Mutations in a nanobody modelled against an ANTAR domain-containing protein from Nocardiaceae

Target sequence: MTKGSGGDDDADGSLAITDIPDLCRSVVSLVDVDGAAITVMSGNTRELVYATDAVAQYLDELQFTTGQGPCVDSFDRGTSVLVADLDTEAEEHWPGFAADASNGGASALFAFPLRGGSTVFGVLELYRASTGALSEEFAALAQLTADAAAVSLLEAFAPKLGHTVDKWGSPDISSLGDHRTRPYVNLAVGMITVQLRVSPTEALARLRAAAYSARRPVDDLAREVVERKVRFSADDTASDSTTKGQPS

Starting nanobody, numbered sequentially along the chain: QVQLVESGGGLVQAGGSLRLSCAASGLRFLLYRMGWFRQAPGKEREFVAAITFIGIANYADSVKGRFTISRDNSKNTQYLQMNSLKPEDTAVYYCAAEELINLTGGPLKEYWGQGTQVTVSS

Folding the sequences together gives this model.
């Protein structure tokens, strides 16, 4: 047979399975934290999807072992749980967790739910070795990162990229919100807003103009902004972060 | 080693009910979509039902409204409740699991049970 699979798109980094590590690394670079993890959760069960380092993994394991912690509460409440000082803020709510977390290298922990509509199915965990709150801007970027991770995981339930027929059928995920939302665009806008100190409206306009000029889908450019392959400056369109000199 | 073990098959009269179970071991259960497929003699294996870890289910048209898939993530087990059974439902039923995500960049793995016979007599 001379017809092979159309595997060209499958061979590059566009697969959904690469988004979770990139999102975690990006949020650590963007906000003032030391590590991140993403965990999927259902009732009392959980599975770590990815952690940037051993401390992030340990914090996930500790909360599973104790059954308590900021990530468990974020999952149960469907809202962020931000603990700027685990020793003083957390002892009353999570007595064994706070002491063991400090011994494991964390003094602050910030948990953000992974949501689809009103359904919560996981948590983005950020930790810091030192005490201190997240700014409102960094907390917003972290929640946008969690929203992007949630969409990436929900897309893993939907028809797989590169498949012409899904033999498992297609779940109806409409109850989990609009799966056509543009989480990478939202996150890129948030990054540009913070980096350039412009309004979200202006950040979006700049992102759209750059995509139009480059004849690229806005979603693709947004992913590159999130991955820090492209950045904006105060008075121009997007450029390659390495473009100071002329490459040849 | 991943194992998927079905139980609950058997012989039942048309109009009756059965409940299939599939216990999974050796895998991180939440990271898998779970499902049931069936194969009647002389036919291709066909999709019956699937369920995500968050409880969103989908069904083949031929069983919709009669079959209900569920999963208990704390027991690493999925279930297929089969009601209003017809002779056309006679088949070997297979438990299946598919990876949700593979961070190594390789293909998503599928695992299959040995199958359990369901026979619906008229």
């Amino acid at each position: 047979m001379t017809k092979g699979s159309g595997g060209d798109d499958d061979a590059d980094g566009s697969l959904a399975i690469t988004d979770i590590p990139d999102l975690c690394r990006s949020v650590v670079s963007l906000v003032d934290v030391d590590g991140a993890a993403i965990t999927v959760m259902s009732g009392n069960t959980r599975e770590l999807v990815y952690a940037t380092d051993a401390v992030a993994q340990y914090l996930d394991e500790l909360q599973f072992t104790t059954g308590q912690g900021p990530c468990v509460d974020s999952f149960d409440r469907g809202t962020s749980v931000l603990v700027a000082d685990l020793d003083t803020e957390a002892e009353e709510h999570w007595p064994g967790f706070a002491a063991d977390a400090s011994n494991g290298g964390a003094s602050a922990l910030f948990a953000f739910p992974l949501r689809g509509g009103s359904t919560v199915f996981g948590v983005l965990e950020l930790y810091r070795a030192s005490t201190g709150a997240l700014s409102e801007e960094f907390a917003a970027l972290a929640q946008l990162t969690a929203d992007a991770a949630a969409v990436s995981l929900l897309e893993a339930f939907a028809p797989k990229l590169g498949h012409t027929v899904d033999k498992w059928g297609s779940p109806d995920i409409s109850s989990l919100g609009d799966h056509r939302t543009r989480p990478y665009v939202n996150l890129a806008v948030g990054m540009i807003t913070v980096q350039l100190r412009v309004s979200p409206t202006e950040a979006l306009a700049r992102l759209r103009a750059a995509a139009y000029s480059a004849r690229r889908p806005v979603d693709d450019l947004a992913r590159e902004v999130v991955e820090r392959k492209v950045r904006f400056s105060a008075d121009d369109t997007a450029s390659d972060s390495t473009t100071k000199g002329q490459p040849s | 080693q991943v194992q998927l073990v079905e139980s609950g098959g058997g012989l039942v009269q048309a109009g009756g009910s059965l409940r299939l179970s599939c216990a999974a071991s050796g895998l991180r259960f939440l990271l898998y979509r779970m499902g049931w497929f069936r194969q009647a003699p002389g036919k291709e294996r066909e999709f019956v039902a699937a369920i995500t870890f968050i409880g969103i289910a989908n069904y083949a048209d031929s069983v919709k409204g009669r079959f209900t898939i569920s999963r208990d993530n704390s027991k690493n087990t999925q279930y297929l409740q089969m009601n209003s059974l017809k002779p056309e439902d006679t088949a070997v039923y297979y438990c299946a699991a598919e990876e949700l995500i593979n961070l190594t960049g390789g293909p998503l793995k599928e695992y299959w049970g040995q199958g359990t016979q369901v026979t619906v007599s008229s």

All structures and binding outcomes reported here were computed rather than measured.

1. R28T shortened a CDR1 arginine that formed a salt bridge with target Glu47 and a hydrogen bond to the backbone of target Leu48. The mutation left predicted binding about level with the starting design, which remained the reference. Threonine still touched Glu47 but made neither polar interaction, suggesting that both were dispensable.

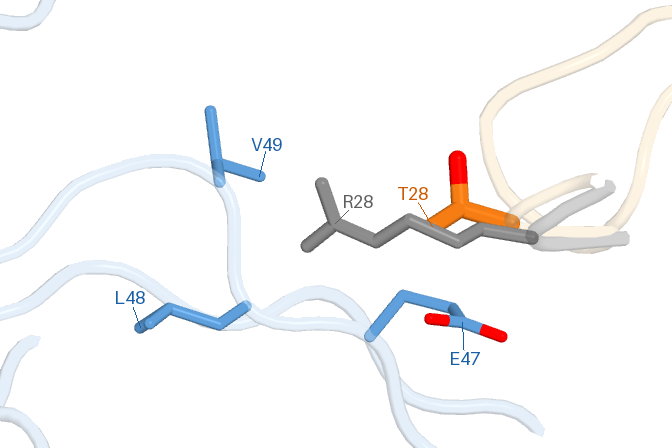
R28T beside target Glu47, Leu48 and Val49, with the old side chain gray, the new one orange and target residues blue. Throughout, dashed lines are the polar contacts of just the one model drawn; the text counts only contacts that most of the models share.

2. I101V trimmed a CDR3 isoleucine lying against target Ile17 and Val49. Its predicted effect was neutral, and it was not retained. Valine kept the Ile17 contact, while both it and binder Leu103 lost Val49. This hydrophobic patch apparently tolerated slightly looser packing.

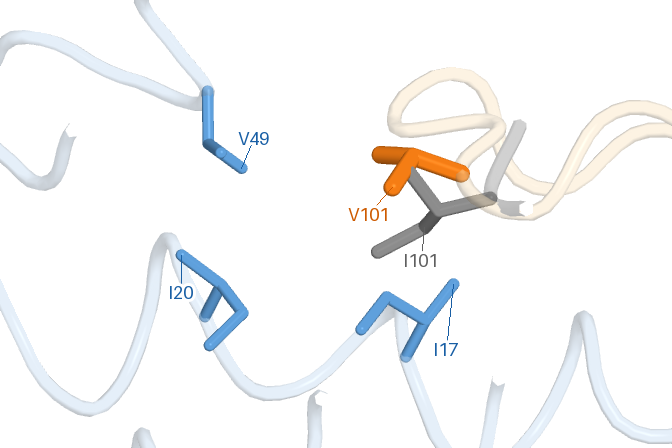
I101V with target Ile17, Ile20 and Val49.

3. R28Y put an aromatic ring in place of the arginine bonded to target Glu47 and Leu48. The computed result was poorer binding. Tyrosine kept only the packing against Glu47, and binder Ile54 lost target Leu176. Since threonine had given up the same polar bonds harmlessly, the ring's bulk was the likelier cause.

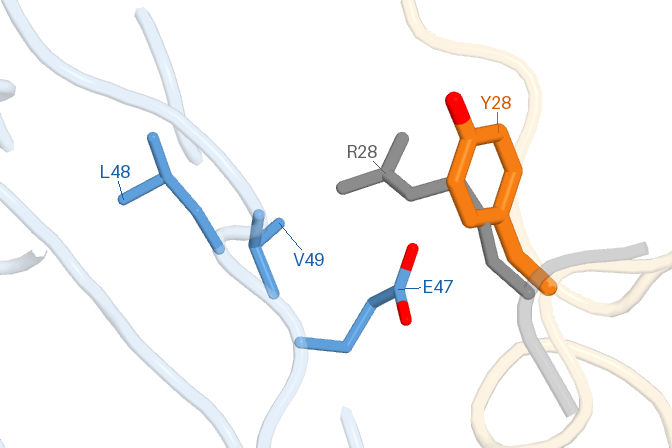
R28Y with target Glu47, Leu48 and Val49.

4. I54K introduced a charge in CDR2, where isoleucine nestled against target Phe121, Phe157 and Leu176. The mutation greatly weakened predicted binding, and the nanobody could no longer be placed reliably. Burying a lysine among these nonpolar side chains would probably cost hydration without supplying a compensating partner.

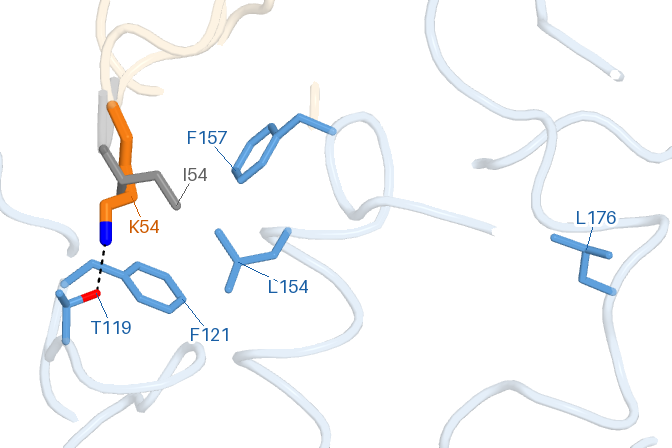
I54K with target Thr119, Phe121, Leu154, Phe157 and Leu176.

5. I56P replaced a CDR2 isoleucine that only grazed target Pro171, Asp172, Ser175 and Leu176. The predicted effect was an improvement, and this design became the reference. Proline settled against target Asp172 and Ile173, while binder Phe47 and Phe53 gained target Gly169 and Met41, respectively. By restricting the backbone, proline may have held CDR2 in a shape suited to the target loop.

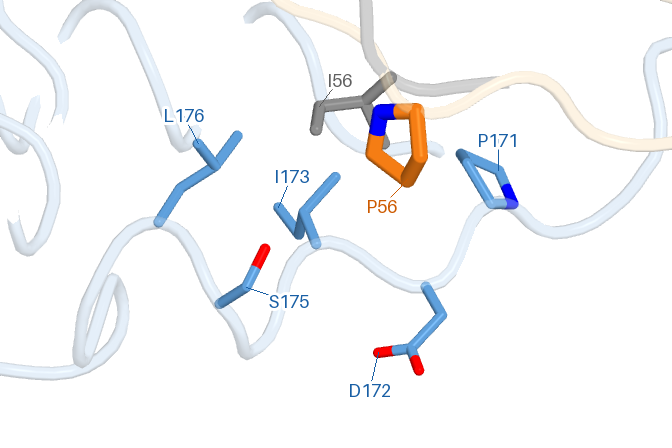
I56P with target Pro171, Asp172, Ile173, Ser175 and Leu176.

6. T104R lengthened a CDR3 residue that made no lasting contact with the target. Computed binding was essentially unaffected, and the reference stood. Arginine found no consistent partner either, presumably leaving its charge in solvent.

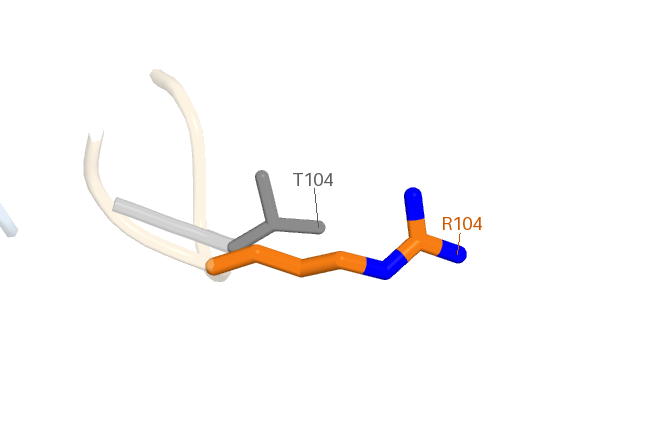
T104R, with no target residue near enough to be drawn.

7. M34Y enlarged a CDR1 methionine at the fringe of target Trp168. The mutation weakened predicted binding. Tyrosine remained just as peripheral, and binder Asn58 lost its contact with target Ser170. This position usually points into a nanobody's core, so the ring may have disturbed the support beneath the binding loops.

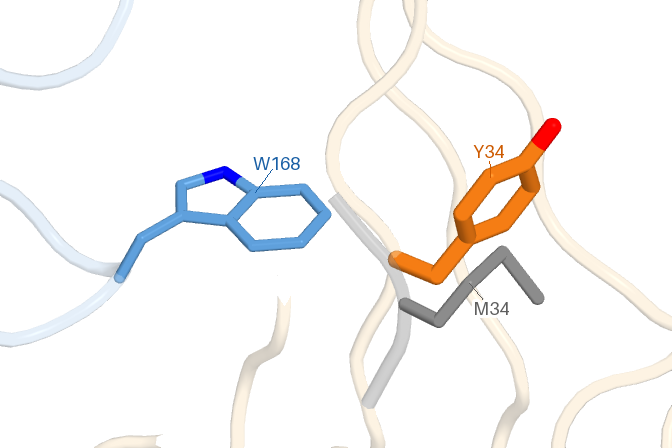
M34Y with target Trp168.

8. E98R reversed the charge of a CDR3 glutamate resting against target Trp168. Judged against the reference, the predicted effect was an improvement, and the mutation was carried forward with I56P. Arginine kept the tryptophan contact and added a salt bridge to target Asp166, while binder Ile101 regained target Ile17. Replacing like charges with an attractive pair plausibly explained the gain.

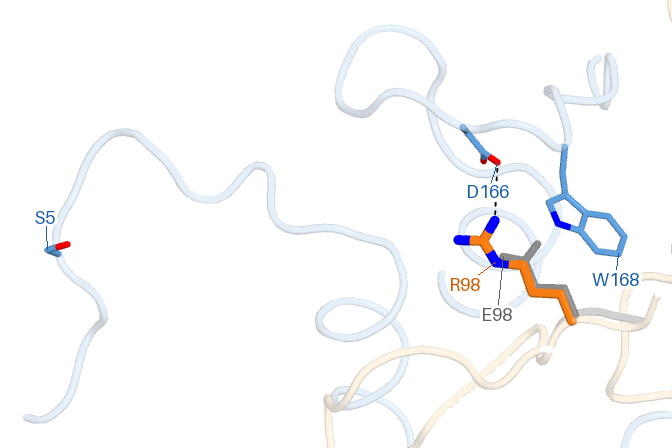
E98R with target Ser5, Asp166 and Trp168.

9. M34V substituted a short, branched side chain for the methionine bordering target Trp168. Computed binding was far poorer, with no dependable arrangement of the complex. Methionine's marginal contact could hardly explain this. As both larger and smaller replacements had fared badly, its flexible chain probably filled an internal space that neither could match.

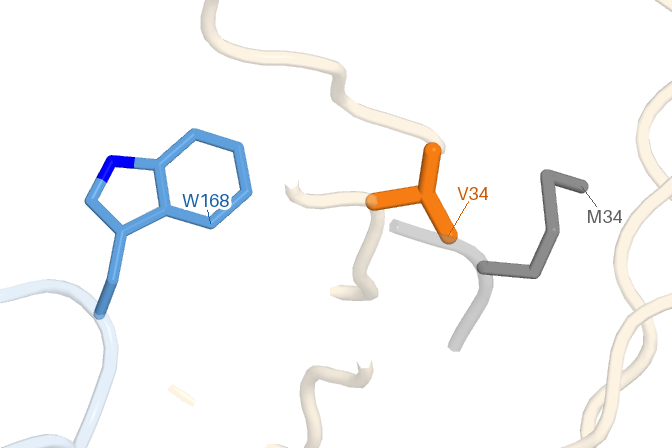
M34V with target Trp168.

10. L30F/N58Y introduced aromatic rings in CDR1 and CDR2. Leu30 had lain across target Val40, Met41, Arg46 and Glu47, while Asn58 had hydrogen-bonded to the backbone of target Trp168 and touched Pro171. The pair sharply weakened predicted binding and left the binding mode uncertain. Crowding at either site or loss of the hydrogen bond could have been responsible, but the mutations were not tested separately.

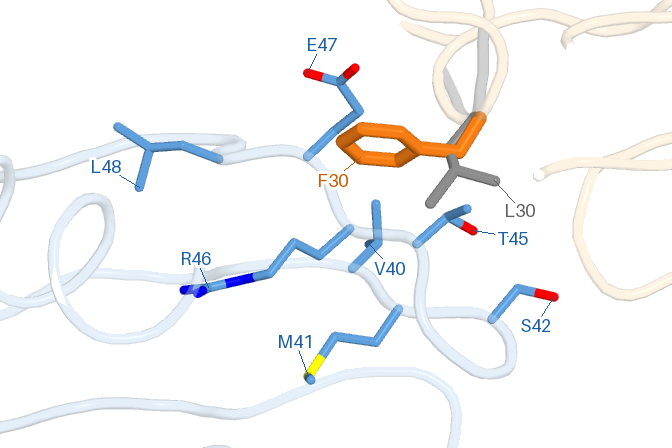
L30F, with the variant laid onto the earlier design's pose, beside target Val40, Met41, Ser42, Thr45, Arg46, Glu47 and Leu48.

11. A97V/R98L altered neighbouring CDR3 residues: an alanine that skimmed target Trp168, and the arginine that lay against it and paired with target Asp166. The predicted effect was a reduction in binding. Valine stayed peripheral, and leucine kept the tryptophan contact without the salt bridge. Losing that bridge was a reasonable explanation, consistent with trial 8, although valine may also have contributed.

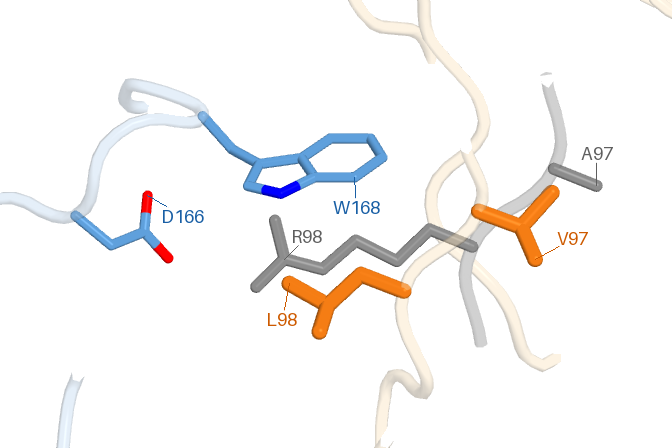
A97V/R98L with target Asp166 and Trp168.

12. F29H/A50Y changed a CDR1 phenylalanine that brushed target Glu47 and a CDR2 alanine set directly against target Trp168. Computed binding was much poorer, and no trustworthy complex emerged. Tyrosine may have occupied space needed by the tryptophan, or histidine may have unsettled CDR1; the trial could not distinguish these possibilities.

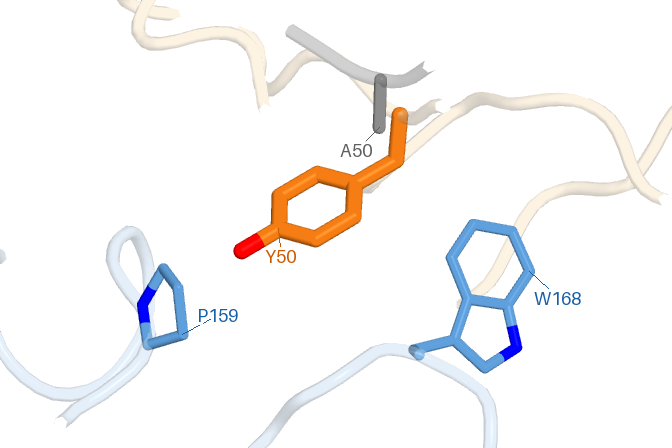
A50Y with target Pro159 and Trp168.

13. F53W enlarged the CDR2 ring seated among target Val40, Ser42, Phe121 and Phe157. The mutation markedly weakened predicted binding. Tryptophan nevertheless kept all these neighbours and also reached target Met41, so the contacts did not explain the loss. The larger ring may have fitted only under strain.

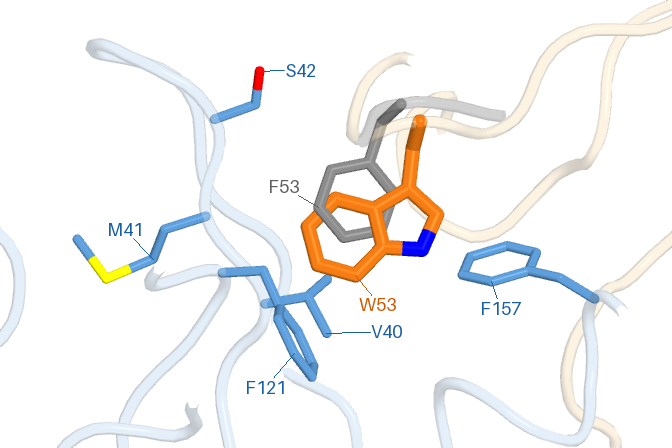
F53W with target Val40, Met41, Ser42, Phe121 and Phe157.

14. Y32A/T52I replaced a CDR1 tyrosine lacking persistent target contacts and a CDR2 threonine that lightly touched target Phe157. The predicted effect was an improvement, and both mutations were kept. Alanine likewise made no sustained contact, and isoleucine only brushed target Phe157 and Ile173. Binder Leu31, however, gained target Val40 and Val49, while binder Arg28 lost its salt bridge. The loops may have settled into better hydrophobic packing, though neither mutation could be credited alone.

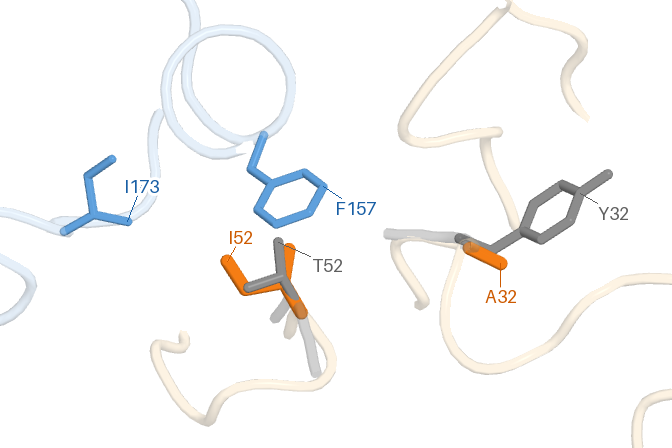
Y32A/T52I with target Phe157 and Ile173.

The best design overall combined Y32A/T52I/I56P/E98R. Its interface was modelled with confidence, and it was predicted to bind far better than the starting nanobody.

Final sequence: QVQLVESGGGLVQAGGSLRLSCAASGLRFLLARMGWFRQAPGKEREFVAAIIFIGPANYADSVKGRFTISRDNSKNTQYLQMNSLKPEDTAVYYCAARELINLTGGPLKEYWGQGTQVTVSS

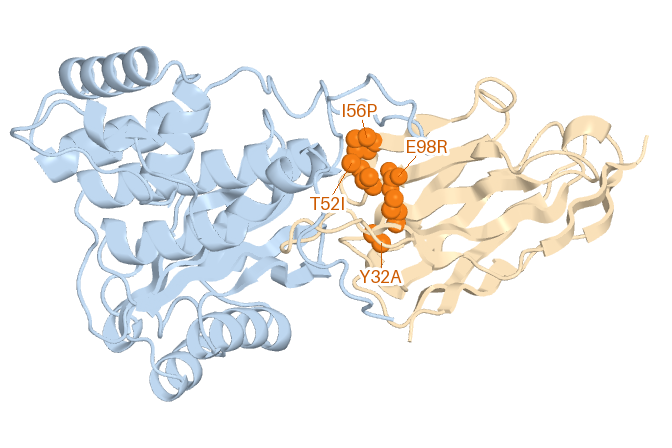
The final complex, with the target pale blue, the binder pale orange and side chains differing from the start shown as orange spheres.

The predictions favored a binder that enclosed target Trp168 with Phe37, Phe47, Arg33, Arg98, Glu110 and the small Ala50 and Ala96. Around this tryptophan, complementary charges paired binder Arg98 with target Asp166 and binder Glu110 with target Lys167, while binder Asn58 bonded to the loop's backbone. The target surface formed by Val40, Phe121, Phe157 and Leu176 suited nonpolar residues of the right size, namely Phe53 and Ile54, supported by proline at binder position 56. Binder Leu30 and Leu31 covered the target strands around Val40 and Glu47, and Ile101 and Leu103 covered the patch around Ile17 and Val49.

Threonine at binder position 28, valine at 101 and arginine at 104 were tolerated without predicted benefit. The predictions argued against lysine at 54, tryptophan at 53, tyrosine at 28 and either replacement of Met34. With less certainty, because the evidence came from paired mutations, they also discouraged added bulk at 30, 50 and 58 and removal of the positive charge at 98.